# Side-chain replacements in a minibinder against an XRE family regulator

The target is an XRE family transcriptional regulator from Rhizobiaceae.

Target sequence: MATSKRKKADTDLGTMILRNIAATMERERERRGLNKKELAHLCEMTSPYYLRILDGSANPSLQVITRISTNLKIPLQELMMGQKSGNP

Starting minibinder: DEEEEEDEDLEEEDEEEIRAMSRRVRRALNSLDFPKHVQRWIREFMREVRELRRMLRRNPENRREILREIKEIYYLMDKLIRMYKRMARRNRD

Predicted complex (target, then binder):
């Protein structure tokens, strides 16, 4: 079962940001004890669309990314660029 | 108050800062080969700034908050530009 499809070139900034969004949403889902359907519902999206975010094939607009930020209460910079340490 | 677009409470310094940030972002969009997702997001951020500037003219009482949001959006776009340049430099080597 060694398909190695996860080793895609990650030289693309857009791909890196999409991975940050997916990882952050998954971390928050696990923290809240939610399944993927429940998290997608919180973000006002379908489960299939959420799965596309997780595998990197979605192309979310800024409005979708902003809605995720608002509904999960994660700063937009953290969602797109990764975790920040400060909380002033 | 007669639809006067001139606003004495908006310091000339803030207006120039916003214009400088806008020029920097537009130059980056024209000269850098951003991936399509990033290019789309930057264009959408610019659209949001235009909406916020429109709100600024209609809601002078909320001026500070709206200016803060505009600057935060430009800060995020500037970060995207810097990240792209760093990644592009690494790819050249």
């Amino acid at each position: 079962m060694a398909t190695s499809k996860r080793k895609k070139a990650d030289t693309d900034l857009g791909t890196m940001i999409l991975r940050n969004i997916a990882a952050t949403m998954e971390r928050e889902r696990e923290r809240r004890g939610l399944n993927k359907k429940e998290l997608a519902h919180l973000c006002e999206m379908t489960s299939p669309y959420y799965l596309r975010i997780l595998d990197g094939s979605a192309n979310p607009s800024l409005q979708v990314i902003t809605r995720i930020s608002t509904n999960l209460k994660i700063p937009l910079q953290e969602l797109m660029m990764g975790q920040k340490s400060g909380n002033p | 108050d007669e639809e006067e677009e001139e606003d004495e409470d908006l310091e000339e310094e803030d207006e120039e800062e916003i214009r400088a940030m806008s020029r920097r972002v537009r130059r980056a969009l024209n000269s850098l080969d951003f991936p399509k997702h990033v290019q789309r997001w930057i264009r959408e951020f610019m659209r949001e700034v235009r909406e916020l500037r429109r709100m600024l003219r209609r809601n002078p009482e909320n001026r500070r908050e709206i200016l803060r949001e505009i600057k935060e959006i430009y800060y995020l776009m500037d970060k995207l530009i810097r990240m792209y340049k760093r990644m592009a430099r690494r790819n050249r080597d």

Every structure here is a prediction, and every binding outcome is inferred from those models rather than measured.

## Y75V

The first mutant trades Y75, on the binder's third helix, for a much smaller valine. In the starting design, the tyrosine only grazes the target's Q77.

The replacement is predicted to be neutral, so the starting design remains the incumbent, the best design so far. V75 grazes Q77 as well. Elsewhere, binder H37 loses its contact with target L18, and binder E44 loses its contact with target S61. The aromatic ring seems to contribute little from this peripheral spot.

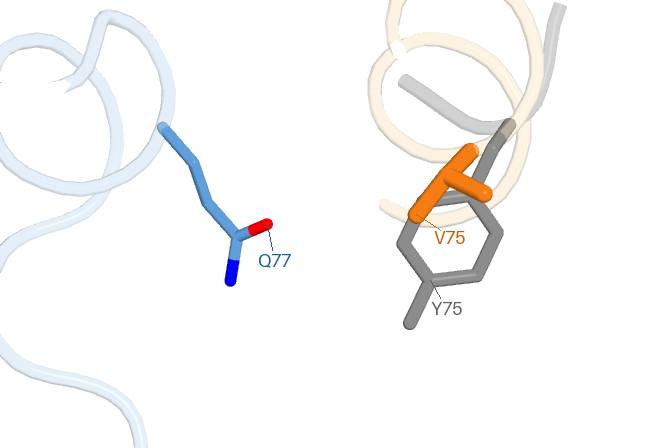
Y75V beside the target's Q77, with the old side chain in gray, the new one in orange and the target residue in blue. Only one of the repeated predictions is pictured each time, with dashes for its possible hydrogen bonds; only those that persist from model to model count as bonds in the text.

## W41L

W41, on the binder's second helix, nestles against the target's I17, L18, I65 and M80 and forms a hydrogen bond to the backbone of P60. Here it becomes leucine.

This is predicted to weaken binding, and the incumbent stays. The mutant cannot be placed reliably on the target, so its contacts are unknown. Leucine is hydrophobic, but it probably cannot cover the same surface as tryptophan, and its side chain has no hydrogen-bond donor.

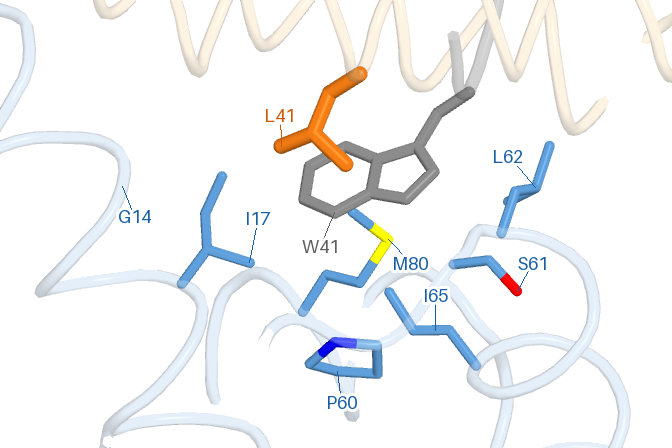
W41L among target residues including I17, P60, I65 and M80.

## K79S

On the binder's third helix, K79 rests against the target's M81. Serine replaces this long, positively charged side chain with a short, uncharged one.

Predicted affinity is about the same, and the replacement is not carried forward. S79 only brushes the target's Q77 and M81. Binder F45 picks up target M80 and binder Y84 picks up target L13, while binder H37 lets go of target L18. Either the lysine's contact matters little, or the gains offset the losses.

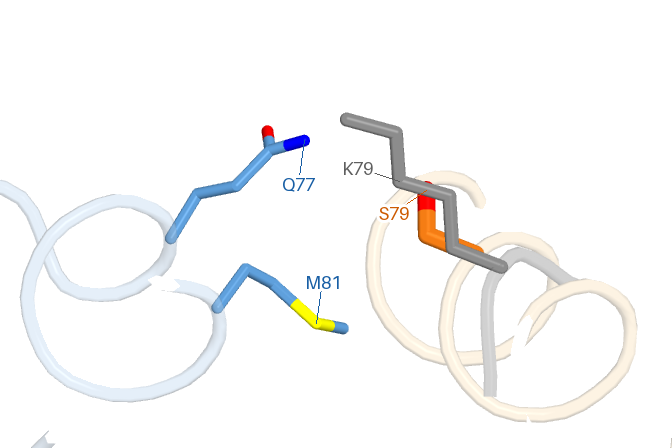
K79S next to the target's Q77 and M81.

## W41T

This mutant puts threonine in place of binder W41, whose ring lies against the target's I17, L18, I65 and M80 and donates a hydrogen bond to the P60 backbone.

The change is computed to be strongly unfavorable, and tryptophan stays. No dependable binding arrangement emerges. Threonine is smaller and more polar than leucine, so it would leave even more of the target's hydrophobic patch uncovered, which may explain the larger penalty.

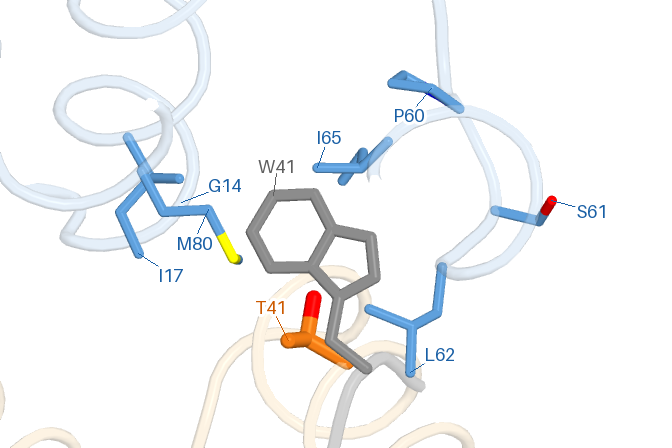
W41T laid onto the incumbent's pose, near the target's I17, P60, I65 and M80.

## F45I

One helical turn beyond W41, the binder's F45 contacts the target's L62 and L76. Isoleucine keeps the position hydrophobic while exchanging the flat ring for a branched chain.

Predicted affinity is lower, so F45 is retained. The model is unsure how this mutant would sit on the target. A plausible reading is that hydrophobicity alone is insufficient, and that meeting the target's leucines takes the reach and shape of the ring.

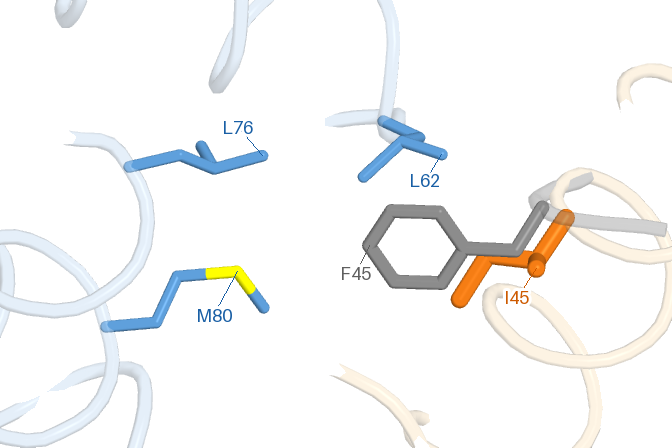
F45I with the target's L62, L76 and M80.

## L80I

L80, on the binder's third helix, leans on the target's M81. Replacing it with isoleucine keeps the same atoms but moves the branch closer to the backbone.

The swap is predicted to be neutral, leaving the incumbent in place. I80 contacts the target's I17 instead of M81, and binder F45 gains target M80. Meanwhile, binder H37 loses target L18, and binder R40 loses its hydrogen bonds to target N59. The interface appears able to accommodate another hydrophobic shape here without a net gain.

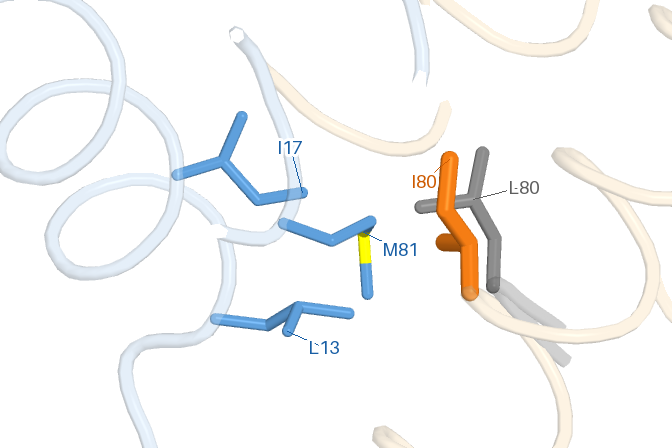
L80I alongside the target's L13, I17 and M81.

## E44R

E44, on the binder's second helix, lies against the target's S61 and L62 and forms a hydrogen bond with the L62 backbone. Arginine lengthens the side chain and reverses its charge.

The replacement is predicted to be deleterious and is dropped. The modelled complex is too uncertain to supply new contacts. The target passes from a loop into a helix around S61 and L62, and the exposed backbone NH groups at the start of a helix generally welcome a negative charge. Arginine would be a poor match for such a site.

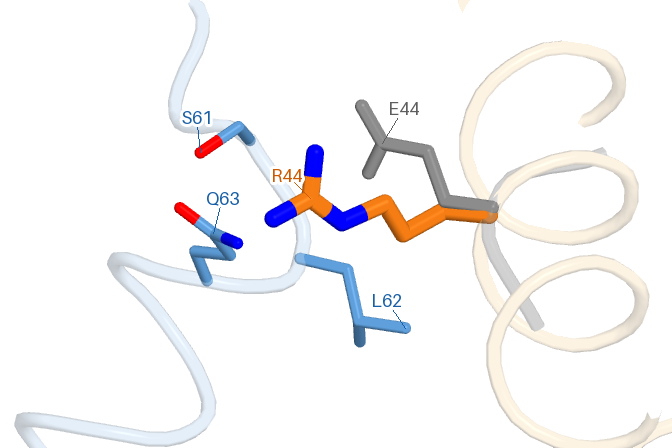
E44R superimposed on the incumbent's pose, beside the target's S61, L62 and Q63.

## H37F

Early in the binder's second helix, H37 touches the target's L18 and N59. Phenylalanine offers a somewhat larger ring without histidine's polar nitrogens.

This mutant is predicted to bind more weakly, and the incumbent holds. Its position on the target is unresolved. Although the target's L18 is hydrophobic, N59 is polar, and a bulky nonpolar ring may fit badly at this boundary.

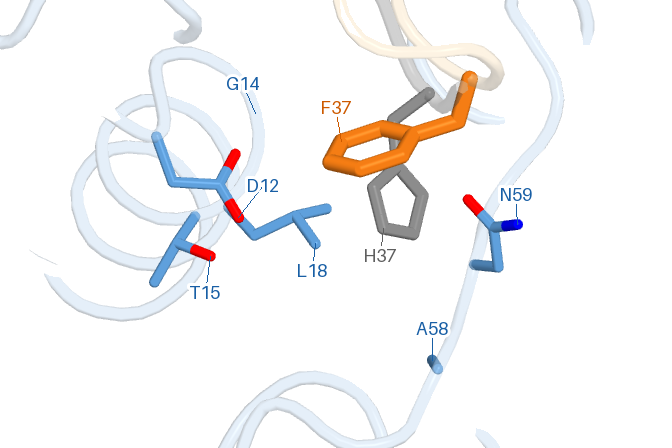
H37F near target residues including G14, L18 and N59.

## W41Y

Tyrosine now replaces binder W41, which contacts the target's I17, L18, I65 and M80 and bonds to the backbone of P60. Like tryptophan, tyrosine is aromatic and can donate a hydrogen bond.

The result is computed to be unfavorable, so W41 stays. There is no trustworthy complex to inspect, but tyrosine has a smaller ring system and holds its donor in a different place. Together with leucine and threonine, it suggests that the site favors the particular size and geometry of tryptophan's indole ring.

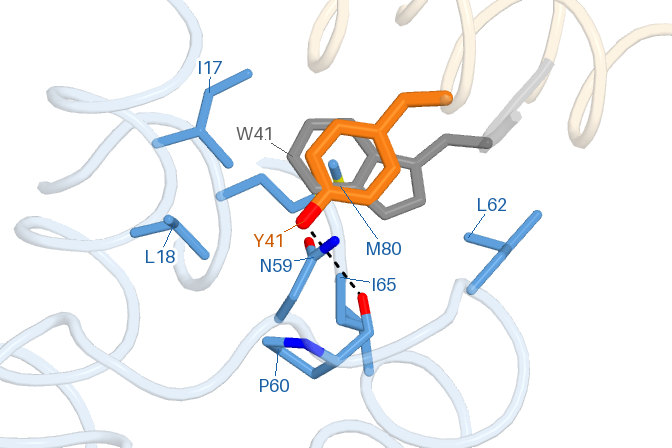
W41Y among target residues including I17, L18, P60, I65 and M80.

## E44Y

Binder E44, which meets the target's S61 and L62 and accepts a hydrogen bond from the L62 backbone, becomes tyrosine.

Predicted affinity falls, and the mutant is set aside. The prediction does not settle on a reliable binding mode. Tyrosine can form hydrogen bonds, but it lacks the negative charge, and its rigid ring may be awkward so close to the target's backbone.

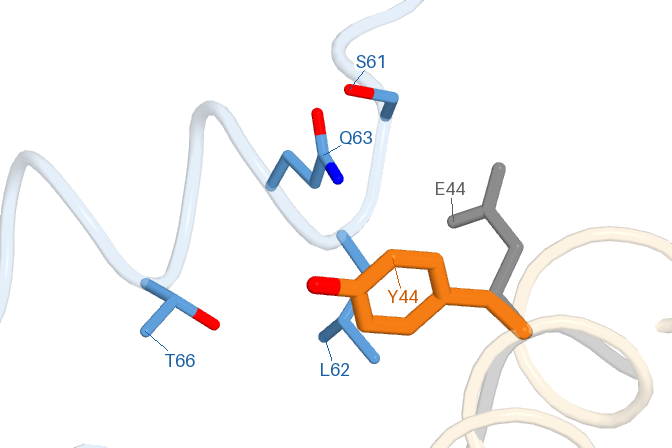
E44Y laid onto the incumbent's pose, with the target's S61, L62, Q63 and T66.

## V38T

V38, on the binder's second helix, sits against the target's L13. Threonine has almost the same shape, with a hydroxyl in place of a methyl group.

The replacement is predicted to weaken binding, and valine is kept. Where the mutant would dock is unclear. Because the size hardly changes, polarity is the likely cause: a hydroxyl pressed against leucine gives up contact with water and gets no hydrogen bond from that side chain in return.

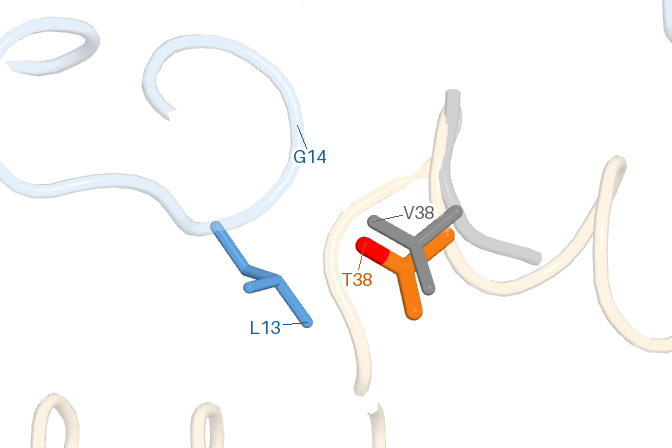
V38T beside the target's L13 and G14.

## E44M

This mutant gives the binder a flexible, uncharged methionine in place of E44, the glutamate that touches the target's S61 and L62 and bonds to the L62 backbone.

Methionine is predicted to be deleterious, and the incumbent is unchanged. Its contacts cannot be assigned with confidence. Arginine, tyrosine and methionine differ widely, yet all remove the carboxylate, which points to the acidic group as the useful feature.

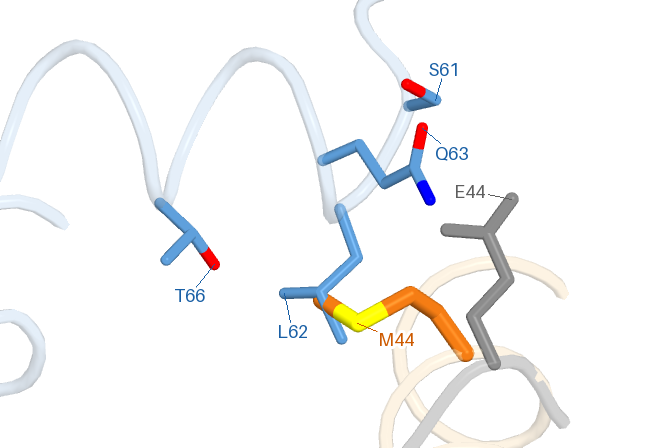
E44M overlaid on the incumbent's pose, near the target's S61, L62, Q63 and T66.

## V38A

Alanine trims the binder's V38, which contacts the target's L13, down to a methyl group.

The change is computed to be unfavorable and is not kept. The model offers no firm placement for the mutant. Alanine is nonpolar but probably too short to fill the space beside L13. With the threonine result, this suggests that the position needs both bulk and hydrophobicity.

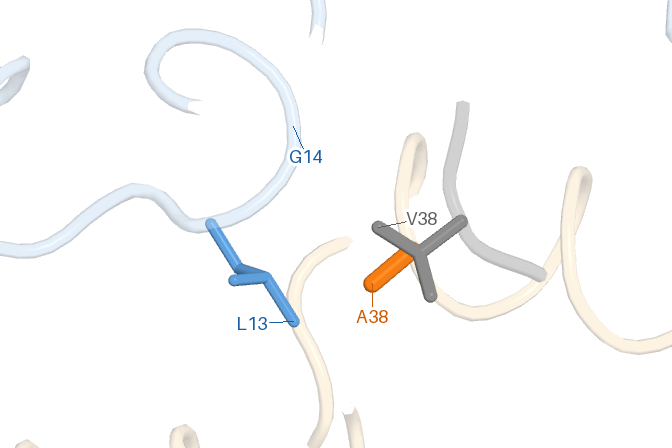
V38A with the target's L13 and G14.

## H37N

The binder's H37, whose ring rests on the target's L18 and N59, is replaced by asparagine, a smaller side chain ending in a polar amide.

This is predicted to strengthen binding greatly, and the mutant becomes the new incumbent. N37 makes only glancing contact with the target's G14, L18 and N59, so its contacts do not explain the gain. One possibility, consistent with the phenylalanine result, is that a ring crowds this edge of the interface, while a compact polar residue lets the helix settle more comfortably.

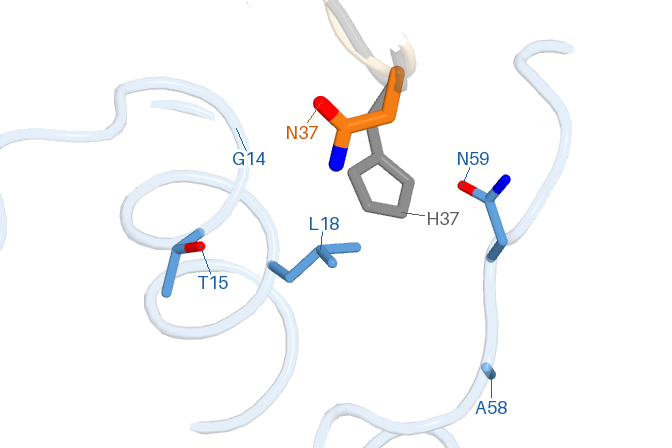
H37N near target residues including G14, L18 and N59.

## L80M

With N37 in place, the binder's L80 becomes methionine. The leucine reaches from the third helix to the target's M81.

Predicted affinity is higher, so the incumbent now carries both H37N and L80M. The binder's new M80 contacts the same target residue, M81, and the gain has no obvious new partner behind it. A longer, unbranched side chain may adapt to this hydrophobic surface better than leucine or isoleucine, although isoleucine was tried only before H37N.

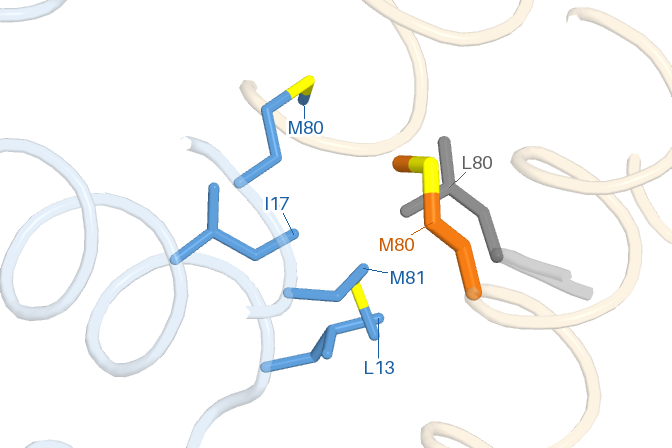
The binder's L80M replacement, with the target's L13, I17, M80 and M81.

## E44D

In the current incumbent, binder E44 touches the target's L62 and forms a hydrogen bond to its backbone. Aspartate keeps the negative charge on a side chain one carbon shorter.

The replacement is predicted to be neutral, and glutamate stays. D44 still contacts L62, but the hydrogen bond is gone. That bond therefore seems dispensable, at least in this background. The negative charge may matter more, since aspartate retains it and arginine, tyrosine and methionine do not.

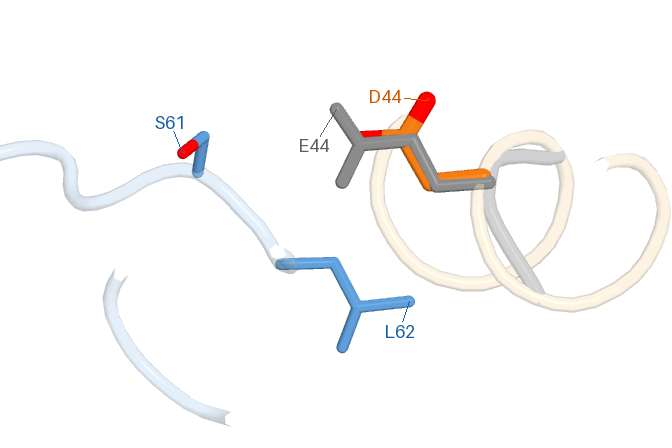
E44D beside the target's S61 and L62.

## L56N

L56 lies farther along the binder's second helix and has no consistent contact with the target. This mutant turns it into a polar asparagine.

Predicted binding is essentially unchanged, and the incumbent keeps its leucine. N56 makes no lasting contact either, so the position is probably too far from the interface for this change to matter.

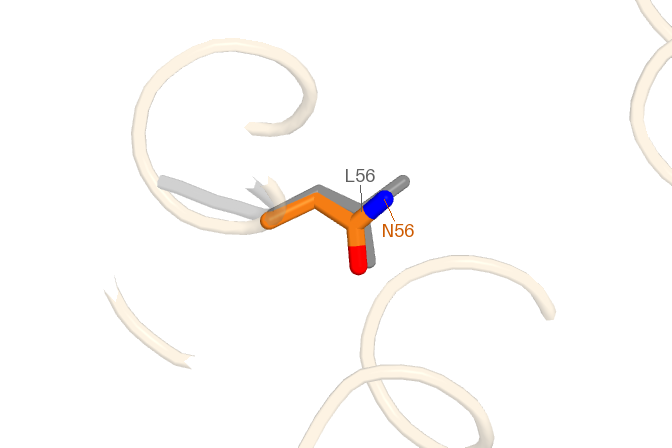
L56N, with no target residue close enough to be drawn.

## V38D

Aspartate introduces a negative charge at binder position 38, where valine lies against the target's L13.

The replacement is predicted to be strongly deleterious, and V38 is retained. No credible bound arrangement is found. Burying a charge against leucine generally costs more than burying a hydroxyl or leaving a small gap, which would account for a larger penalty than with threonine or alanine.

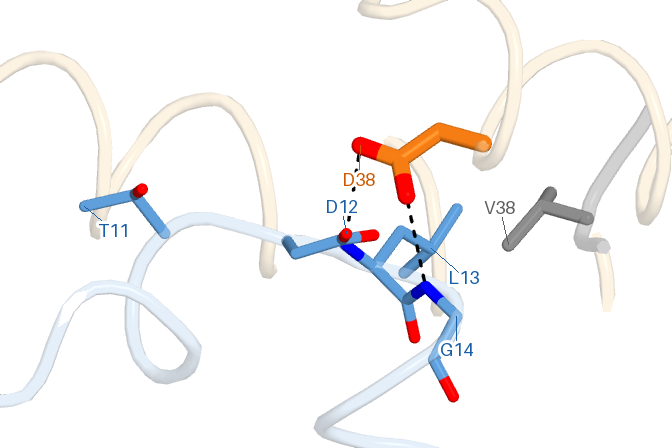
V38D near the target's T11, D12, L13 and G14.

## L76T

The binder's L76, on its third helix, contacts the target's own L76 and the neighboring Q77. Threonine makes this side chain shorter and more polar.

The mutant has lower predicted affinity and is not adopted. T76 no longer reaches the target's L76 and only skims Q77 and M81. Binder W41 gains a contact with target L62, while binder M83 loses target M81. Thinner hydrophobic packing along the third helix is the likely cost.

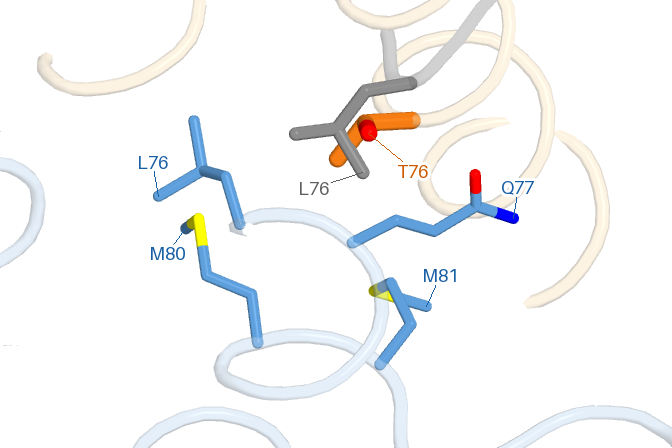
The binder's L76T replacement, with the target's L76, Q77, M80 and M81.

## The final design: H37N and L80M

The best design overall combines H37N and L80M. It is predicted to bind far better than the starting design, and its interface is modelled with confidence.

Final sequence: DEEEEEDEDLEEEDEEEIRAMSRRVRRALNSLDFPKNVQRWIREFMREVRELRRMLRRNPENRREILREIKEIYYLMDKMIRMYKRMARRNRD

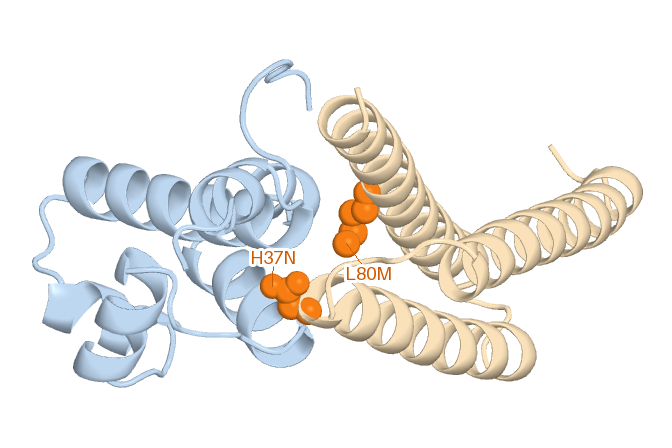
The whole final complex, with the target in pale blue, the binder in pale orange and the changed side chains, N37 and M80, as orange spheres.

## What this target wants from a binder

The predictions favor a closely fitted hydrophobic face on the binder's second helix. W41 is its center, covering the target's I17, L18, I65 and M80 and bonding to the P60 backbone. On either side, binder V38 meets target L13, and binder F45 meets target L62, L76 and M80. Beside this core, the models prefer an acidic residue at position 44, either glutamate or aspartate. At position 37 they prefer a small, polar asparagine, the source of the largest predicted gain.

Along the third helix, the predictions favor nonpolar side chains with enough reach: leucine at 76, against target L76 and Q77, and methionine at 80, against target M81. Binder M83 and M87 extend the interface over target L13 and M16, and binder P35 touches target D12, though these positions were never varied. Binder positions 56, 75 and 79 each tolerate the replacement tried there.

The predictions argue against shrinking the binder's W41, trading the F45 ring for isoleucine, making V38 smaller or polar, or putting a short polar residue at 76. They also disfavor phenylalanine at 37 and the loss of negative charge at 44. The heaviest predicted penalties come from small polar or charged residues in the hydrophobic core, as in W41T and V38D.